# Reading the interface of a minibinder for ThiS

The target is ThiS, a small bacterial sulfur carrier protein involved in thiamine biosynthesis.

Target sequence: MALVRLPRSLVDLFPALPRQAEVPDVGTVAELVASLDARWPGLRDRLCDEGPALREHINVFVDGERSGLSAPLRPDSVVIVLPAVAGG

The starting design, a 92-residue minibinder: DSKRYYAAEITHGGRTMTAAIVIDDKGNATMILASPKPNYTVSAKKVKKIDDLAPIVVALLKKVKGEDVDPKNVTVRRDKDDPDWLIITIND

Backbone model:
């Protein structure tokens, strides 16, 4: 299972969204985002534009490396989602 | 793996930045600023405890803002509710 860690600013927008979630059966960041959106509708729109690409202010790190939607995930990957700061 | 992964909020002068941090089992740390560009990265060795991150934060601020910060003014603590989330404050 991939582990995703989410910023408080995102968690505050969605009922029952945890600060971290286990996400089974995902091989890419794009698949992880789709899986999250299926559980919490609207999450994909907060993370991605219509392109699809990660929104300019959204940063994703897979196992400590900055990554895009096509980046592969391992079964035990740690994925961290961080906003670019828009005023703390 | 035995790597430690943190997210960090770094507050200096009323502005907050975010970063990702990875520390391997040998104490090699990398901090990457969460910014669309440029991709600012800093590294340090012999990082055992989160308090050892103060010099890497100083190095990041030098790269990003061109500022010289005394590491004694850097406070690193874990978030109370999420210990993998670091709160870093520069008090100068």

The site centres on the target's strands, where F61, V78, I80 and L82 offer a nonpolar surface. Around it lie the target's polar N59, acidic D63, arginines R5, R8, R19 and R66, and a tail that includes A84 and V85.

All structures here are computed, and each effect on binding is a model's judgement of the interface, not a measurement. Edits always refer to the binder, and each candidate is built from and compared with the best design so far, initially the starting design.

## 1. A34G/P36I

A34G/P36I gives a large predicted loss. The binder's loop residue A34 rests against the target's N59, F61 and L82. Glycine, which lacks alanine's methyl group, gives up that packing and makes a backbone hydrogen bond with the target's V85 instead. Nearby, P36 lies against the target's E56, whereas isoleucine only grazes the target's R66. Lost packing and a looser loop are both plausible causes.

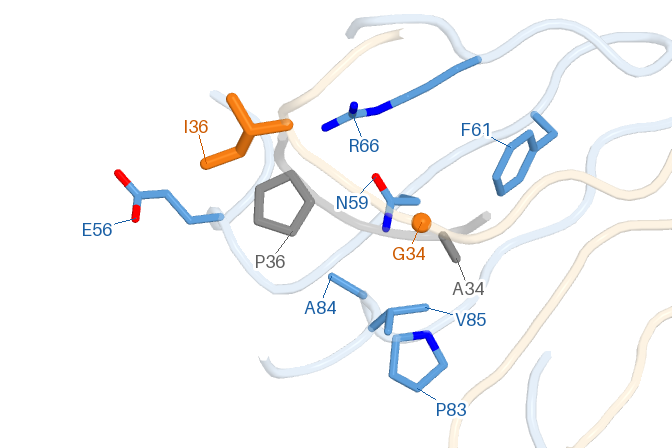
A34G/P36I beside the target's E56, N59, F61, R66 and V85, with old side chains in gray, new ones in orange and target residues in blue. In every panel, a dashed line is a polar contact in that particular model; a bond that most other predictions lack is treated as absent in the text.

## 2. A34Q/D81N

A large predicted loss follows from A34Q/D81N. Glutamine at 34 hydrogen bonds to the target's N59 but leaves F61 and L82. The binder shifts, losing the hydrogen bonds from its T18 and S35 to the target's P83 and R66. Position 81 just brushes the target's R8 before and after, so suspicion falls on a glutamine too long for its space.

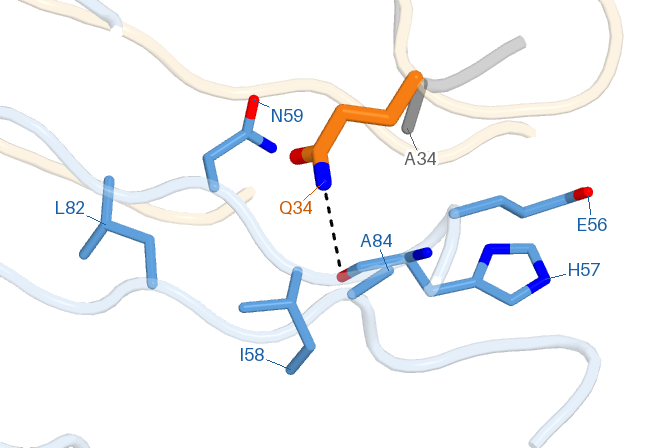
A34Q near the target's N59 and L82, with the old binder laid onto the new pose.

## 3. D84Y/W85F

D84Y/W85F leaves predicted binding about unchanged. Tyrosine at loop position 84 still lies against the target's R5 but cannot keep aspartate's salt bridge. On the binder's sixth strand, W85 covers the target's P7, R19 and L82, while the smaller phenylalanine only skims R19. New packing between the binder's A7 and the target's L82 may compensate. The edits are not kept.

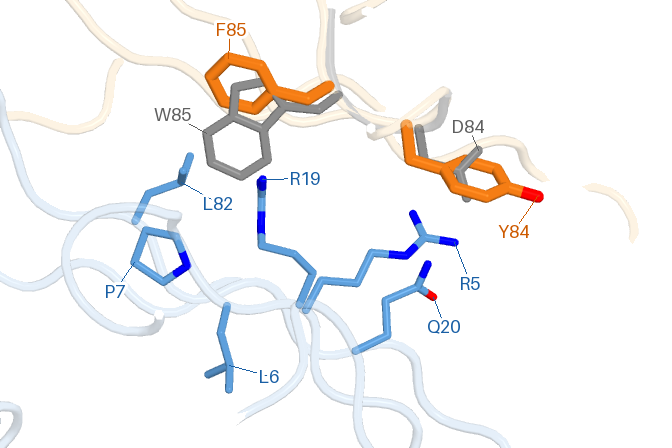
D84Y/W85F with the target's R5, P7, R19 and L82.

## 4. N39E/K65L

N39E/K65L brings a predicted gain. The binder's loop residue N39 hydrogen bonds to the target's R66, yet the glutamate replacing it has no lasting contact. Neither does position 65, in the binder's helix, before or after. What appears is a backbone hydrogen bond from the binder's S35 to the target's N59. The benefit may be indirect and cannot be assigned to either edit. Both carry forward in the new best design so far.

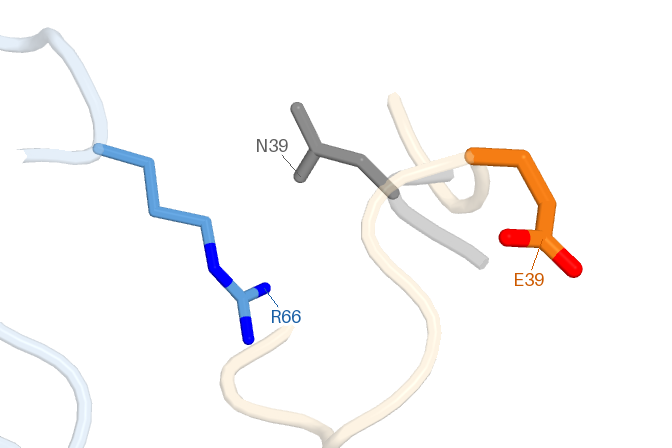
N39E and the target's R66.

## 5. S35Q/D79Y

The result for S35Q/D79Y is a predicted loss. The backbone of the binder's S35 hydrogen bonds to the target's N59 and R66, and glutamine keeps only the R66 bond. At loop position 79, tyrosine removes a salt bridge to the target's R8. New links from the binder's A34 to the target's N59 and from its E39 to R66 apparently do not make up the difference.

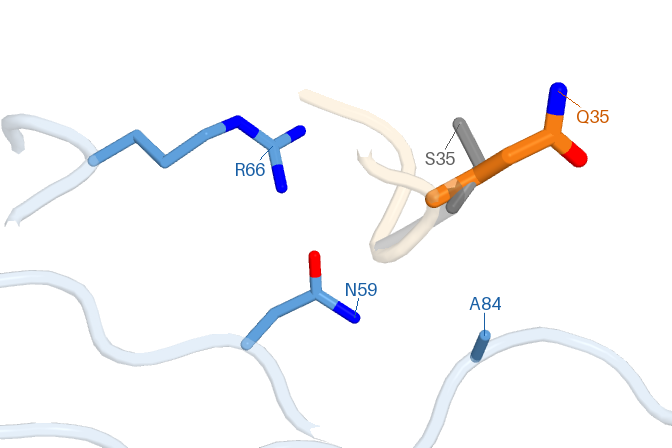
S35Q with the target's N59, R66 and A84.

## 6. A7V/E9A

A7V/E9A produces a large predicted loss, and the binder can no longer be placed with confidence. Both positions sit on its first strand, where A7 lightly touches the target's I80 and L82, and E9 forms a salt bridge with the target's R8. Valine may crowd the strand and alanine removes the charge, but there are no reliable new contacts to distinguish these explanations.

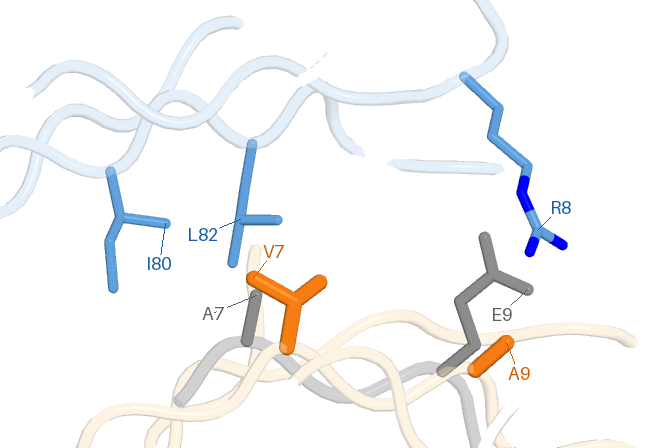
A7V/E9A near the target's R8, I80 and L82.

## 7. A19I/P38L

With A19I/P38L comes a large predicted loss. Position 19, on the binder's second strand, has only marginal contact with the target's L82 either way. Leucine at 38 weakens the packing that proline makes on the target's R66. The binder's A34 also stops packing against the target's N59 and L82, and takes over the N59 hydrogen bond from S35. Either edit could have unsettled this loop.

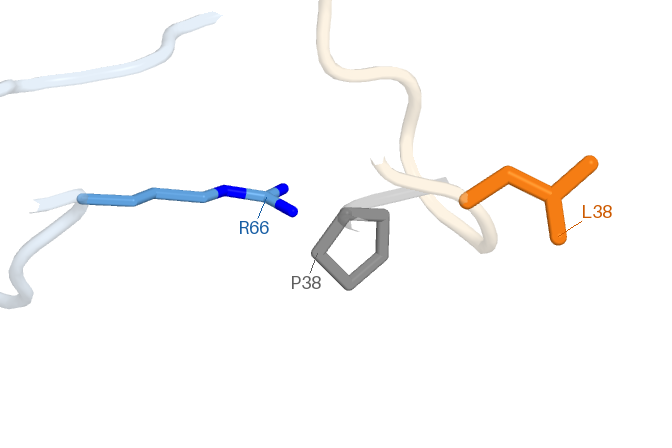
P38L beside the target's R66.

## 8. Y6W

Y6W alone causes a predicted loss. Tyrosine and tryptophan at this first-strand position both make only glancing contact with the target's R5 and I80, so the contacts do not explain the result. The larger ring may fit less well within the binder itself.

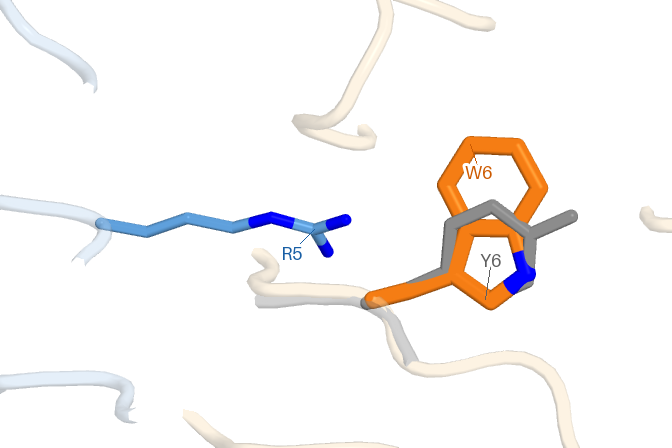
Y6W near the target's R5.

## 9. Y5R/S35W

For Y5R/S35W, the predicted loss is large. The binder's Y5 lays its ring over the target's D63, G64 and V78, and its backbone hydrogen bonds to the target's R5. Arginine forms a salt bridge with D63 and still meets V78, but loses G64 and the backbone bond. Tryptophan at 35 trades its hydrogen bonds for packing on the target's A84. Both edits remove backbone anchors, which extra salt bridges seem unable to replace.

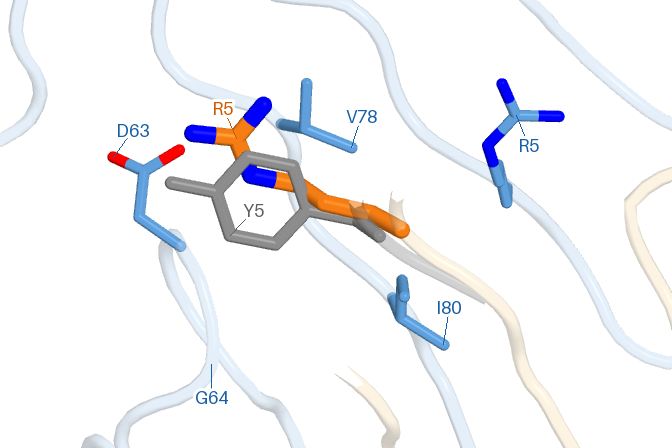
Y5R with the target's R5, D63, G64 and V78.

## 10. A34L/D79S

A34L/D79S leads to a large predicted loss, with no dependable placement of the binder. Serine at 79 removes the charge that pairs with the target's R8. Leucine at 34 adds bulk where alanine meets the target's N59, F61 and L82. Glycine, glutamine and leucine at 34 all accompany large losses, suggesting a space sized for a methyl group, although each comes with a second edit.

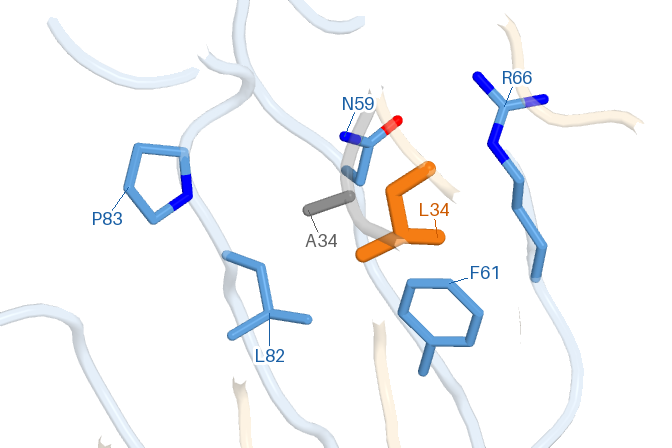
A34L among the target's N59, F61 and L82.

## 11. D84G

D84G yields a predicted gain. Glycine gives up aspartate's salt bridge and packing with the target's R5, leaving only a faint contact. Elsewhere, the binder's A7 now packs against the target's I80, and its T18 against the target's P83. Glycine's flexibility may let the strands settle closer. As in candidate 3, the salt bridge looks dispensable. D84G joins N39E/K65L in the best design so far.

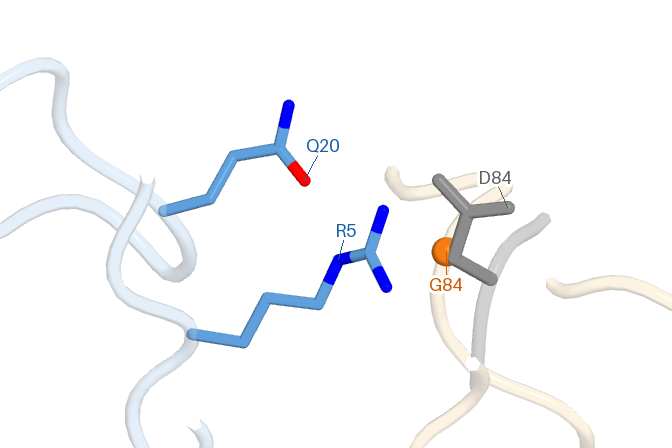
D84G beside the target's R5 and Q20.

## 12. A20V/P36A

A20V/P36A makes no clear difference to predicted binding. On the binder's second strand, valine keeps alanine's contact with the target's F61 and adds I80, but the binder's V22 loses the target's G64, so the extra packing may be only a trade. Alanine at 36 drops proline's light touch on the target's A84 and V85. Neither edit is kept.

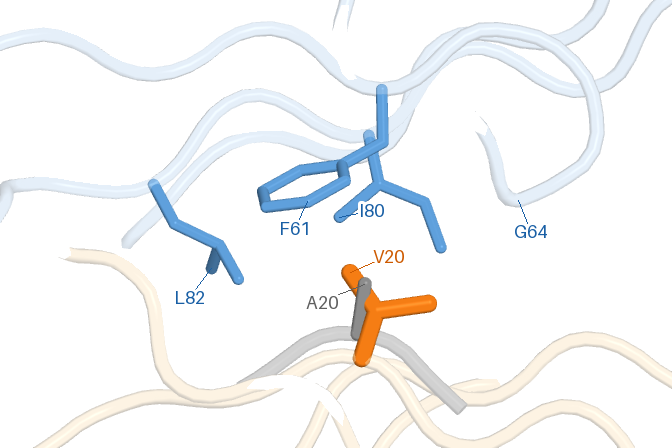
A20V with the target's F61, G64, I80 and L82.

## 13. P36A

On its own, P36A is also neutral for predicted binding. Proline brushes the target's A84 and V85, and alanine brushes its E56 and A84. This loop position seems peripheral, which suggests that A20V is roughly neutral in the previous candidate too. Proline stays.

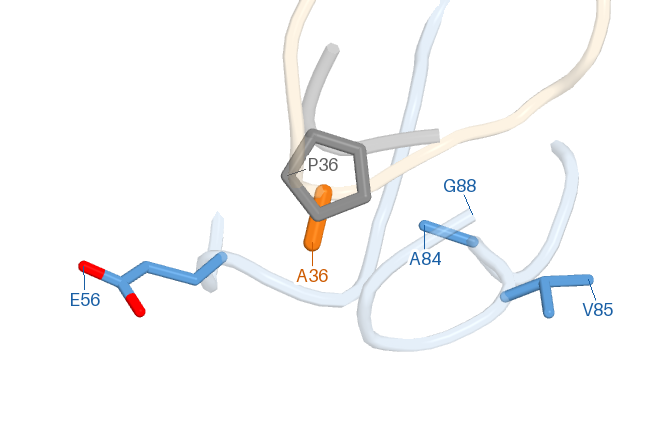
P36A near the target's E56, A84 and V85.

## 14. A19Y

A19Y results in a predicted loss. Tyrosine makes no more contact with the target's L82 than alanine does. However, the binder's S35 loses its backbone bonds to the target's N59 and R66, while its A34, P36 and E39 engage R66 instead. Together with candidate 7, this suggests that bulk at 19 disturbs the loop indirectly.

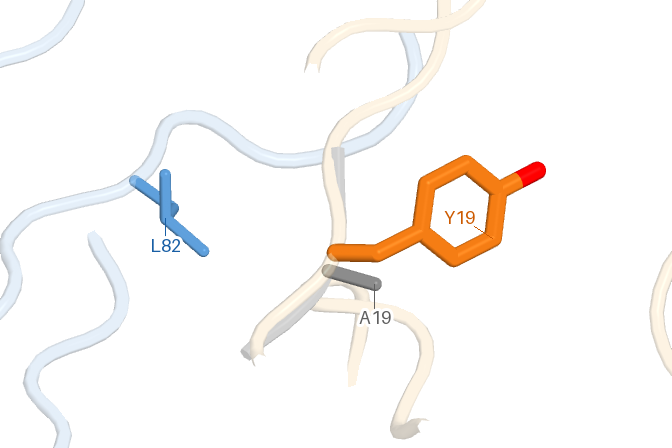
A19Y beside the target's L82.

## 15. P38V

Predicted binding holds level with P38V. In this design, proline and valine both only graze the target's R66, and the binder's P36 gains a backbone hydrogen bond to that arginine. Proline therefore seems inessential at this loop position, but valine offers no clear advantage and is not kept.

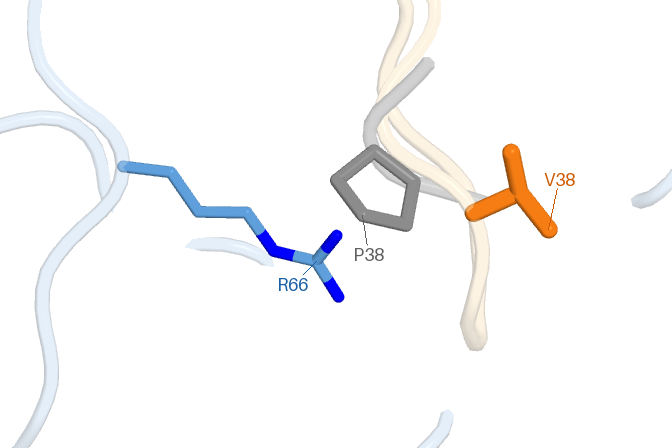
P38V and the target's R66.

## 16. A20I/S35Y

A20I/S35Y registers a predicted loss. Isoleucine at 20 extends packing from the target's F61 to I80 and L82. Yet the binder's first strand loses its links from Y5, A7 and E9 to the target's R5, I80 and R19, respectively, perhaps because isoleucine wedges it away. Tyrosine at 35 swaps its backbone bonds to the target's N59 and R66 for contact with A84. Either edit could be responsible.

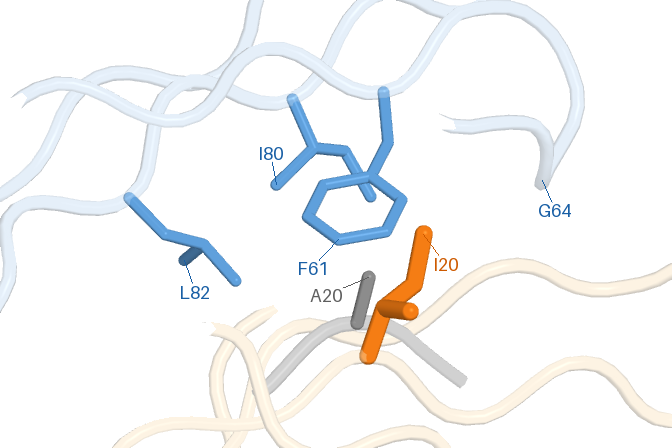
A20I with the target's F61, I80 and L82.

## 17. S35R

The single edit S35R gives a predicted loss. Arginine keeps the backbone bond to the target's R66 but not to N59. The binder's T18 also stops packing on the target's P83, while its E39 gains a salt bridge with R66. Every larger residue tried at 35 loses the N59 bond, so serine's small size probably helps the backbone approach the target.

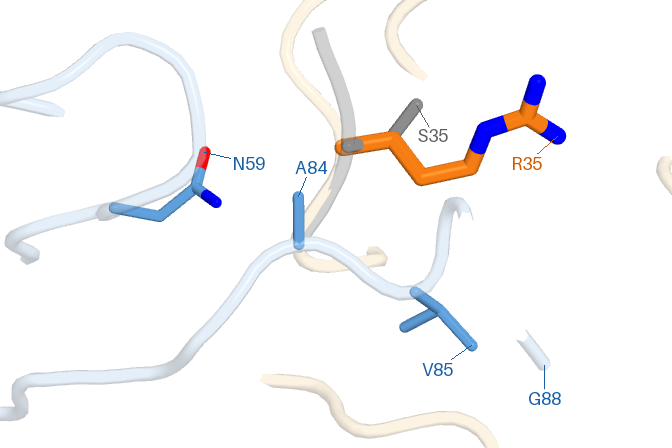
S35R near the target's N59, A84 and V85.

## The final design

The best design overall is candidate 11, carrying N39E/K65L/D84G. It shows a large predicted gain over the start, and its interface is modelled with confidence.

Final sequence: DSKRYYAAEITHGGRTMTAAIVIDDKGNATMILASPKPEYTVSAKKVKKIDDLAPIVVALLKKVLGEDVDPKNVTVRRDKDDPGWLIITIND

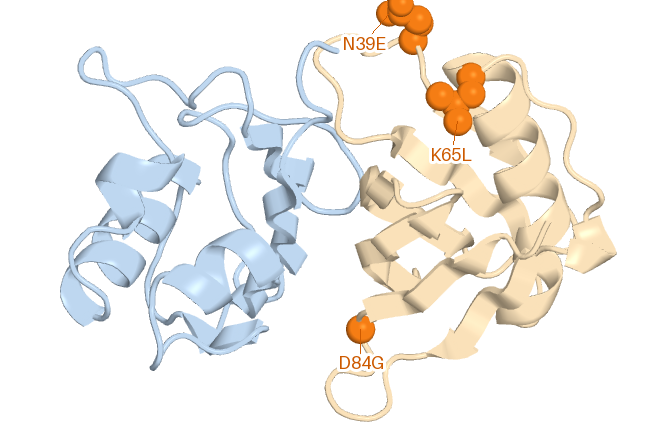
The whole final complex, with the target in pale blue, the binder in pale orange and side chains that differ from the start as orange spheres.

## What ThiS wants from a binder

The predictions favor a close fit of small side chains against the target's nonpolar strands: the binder's A7 on I80, A20 on F61, and A34 on L82 and the adjacent N59. Valine is tolerated at 20. The binder's V22 and I32 add nonpolar contact with the target's G64 and F61.

Backbone hydrogen bonds appear to hold this fit, linking the binder's Y5 to the target's R5, A34 to V85, and S35 to N59 and R66. The binder's T18 also bonds to the backbone of the target's P83. Serine is favored at 35, and tyrosine at 5 covers the target's D63, G64 and V78.

At the rim, the binder's E9 pairs with the target's R8 and R19, and its W85 covers the target's L6, P7, R19 and L82, though no candidate tests either alone. Glycine is favored over aspartate at binder position 84, while 36 and 38 accept alanine and valine.

The predictions argue against added bulk at binder positions 6, 19 and 35 and, less directly, against replacing A34. They also caution against pursuing salt bridges for their own sake: the one from the binder's E39 to the target's R66 appears repeatedly in candidates with predicted losses, each of which gives up a backbone hydrogen bond from position 35.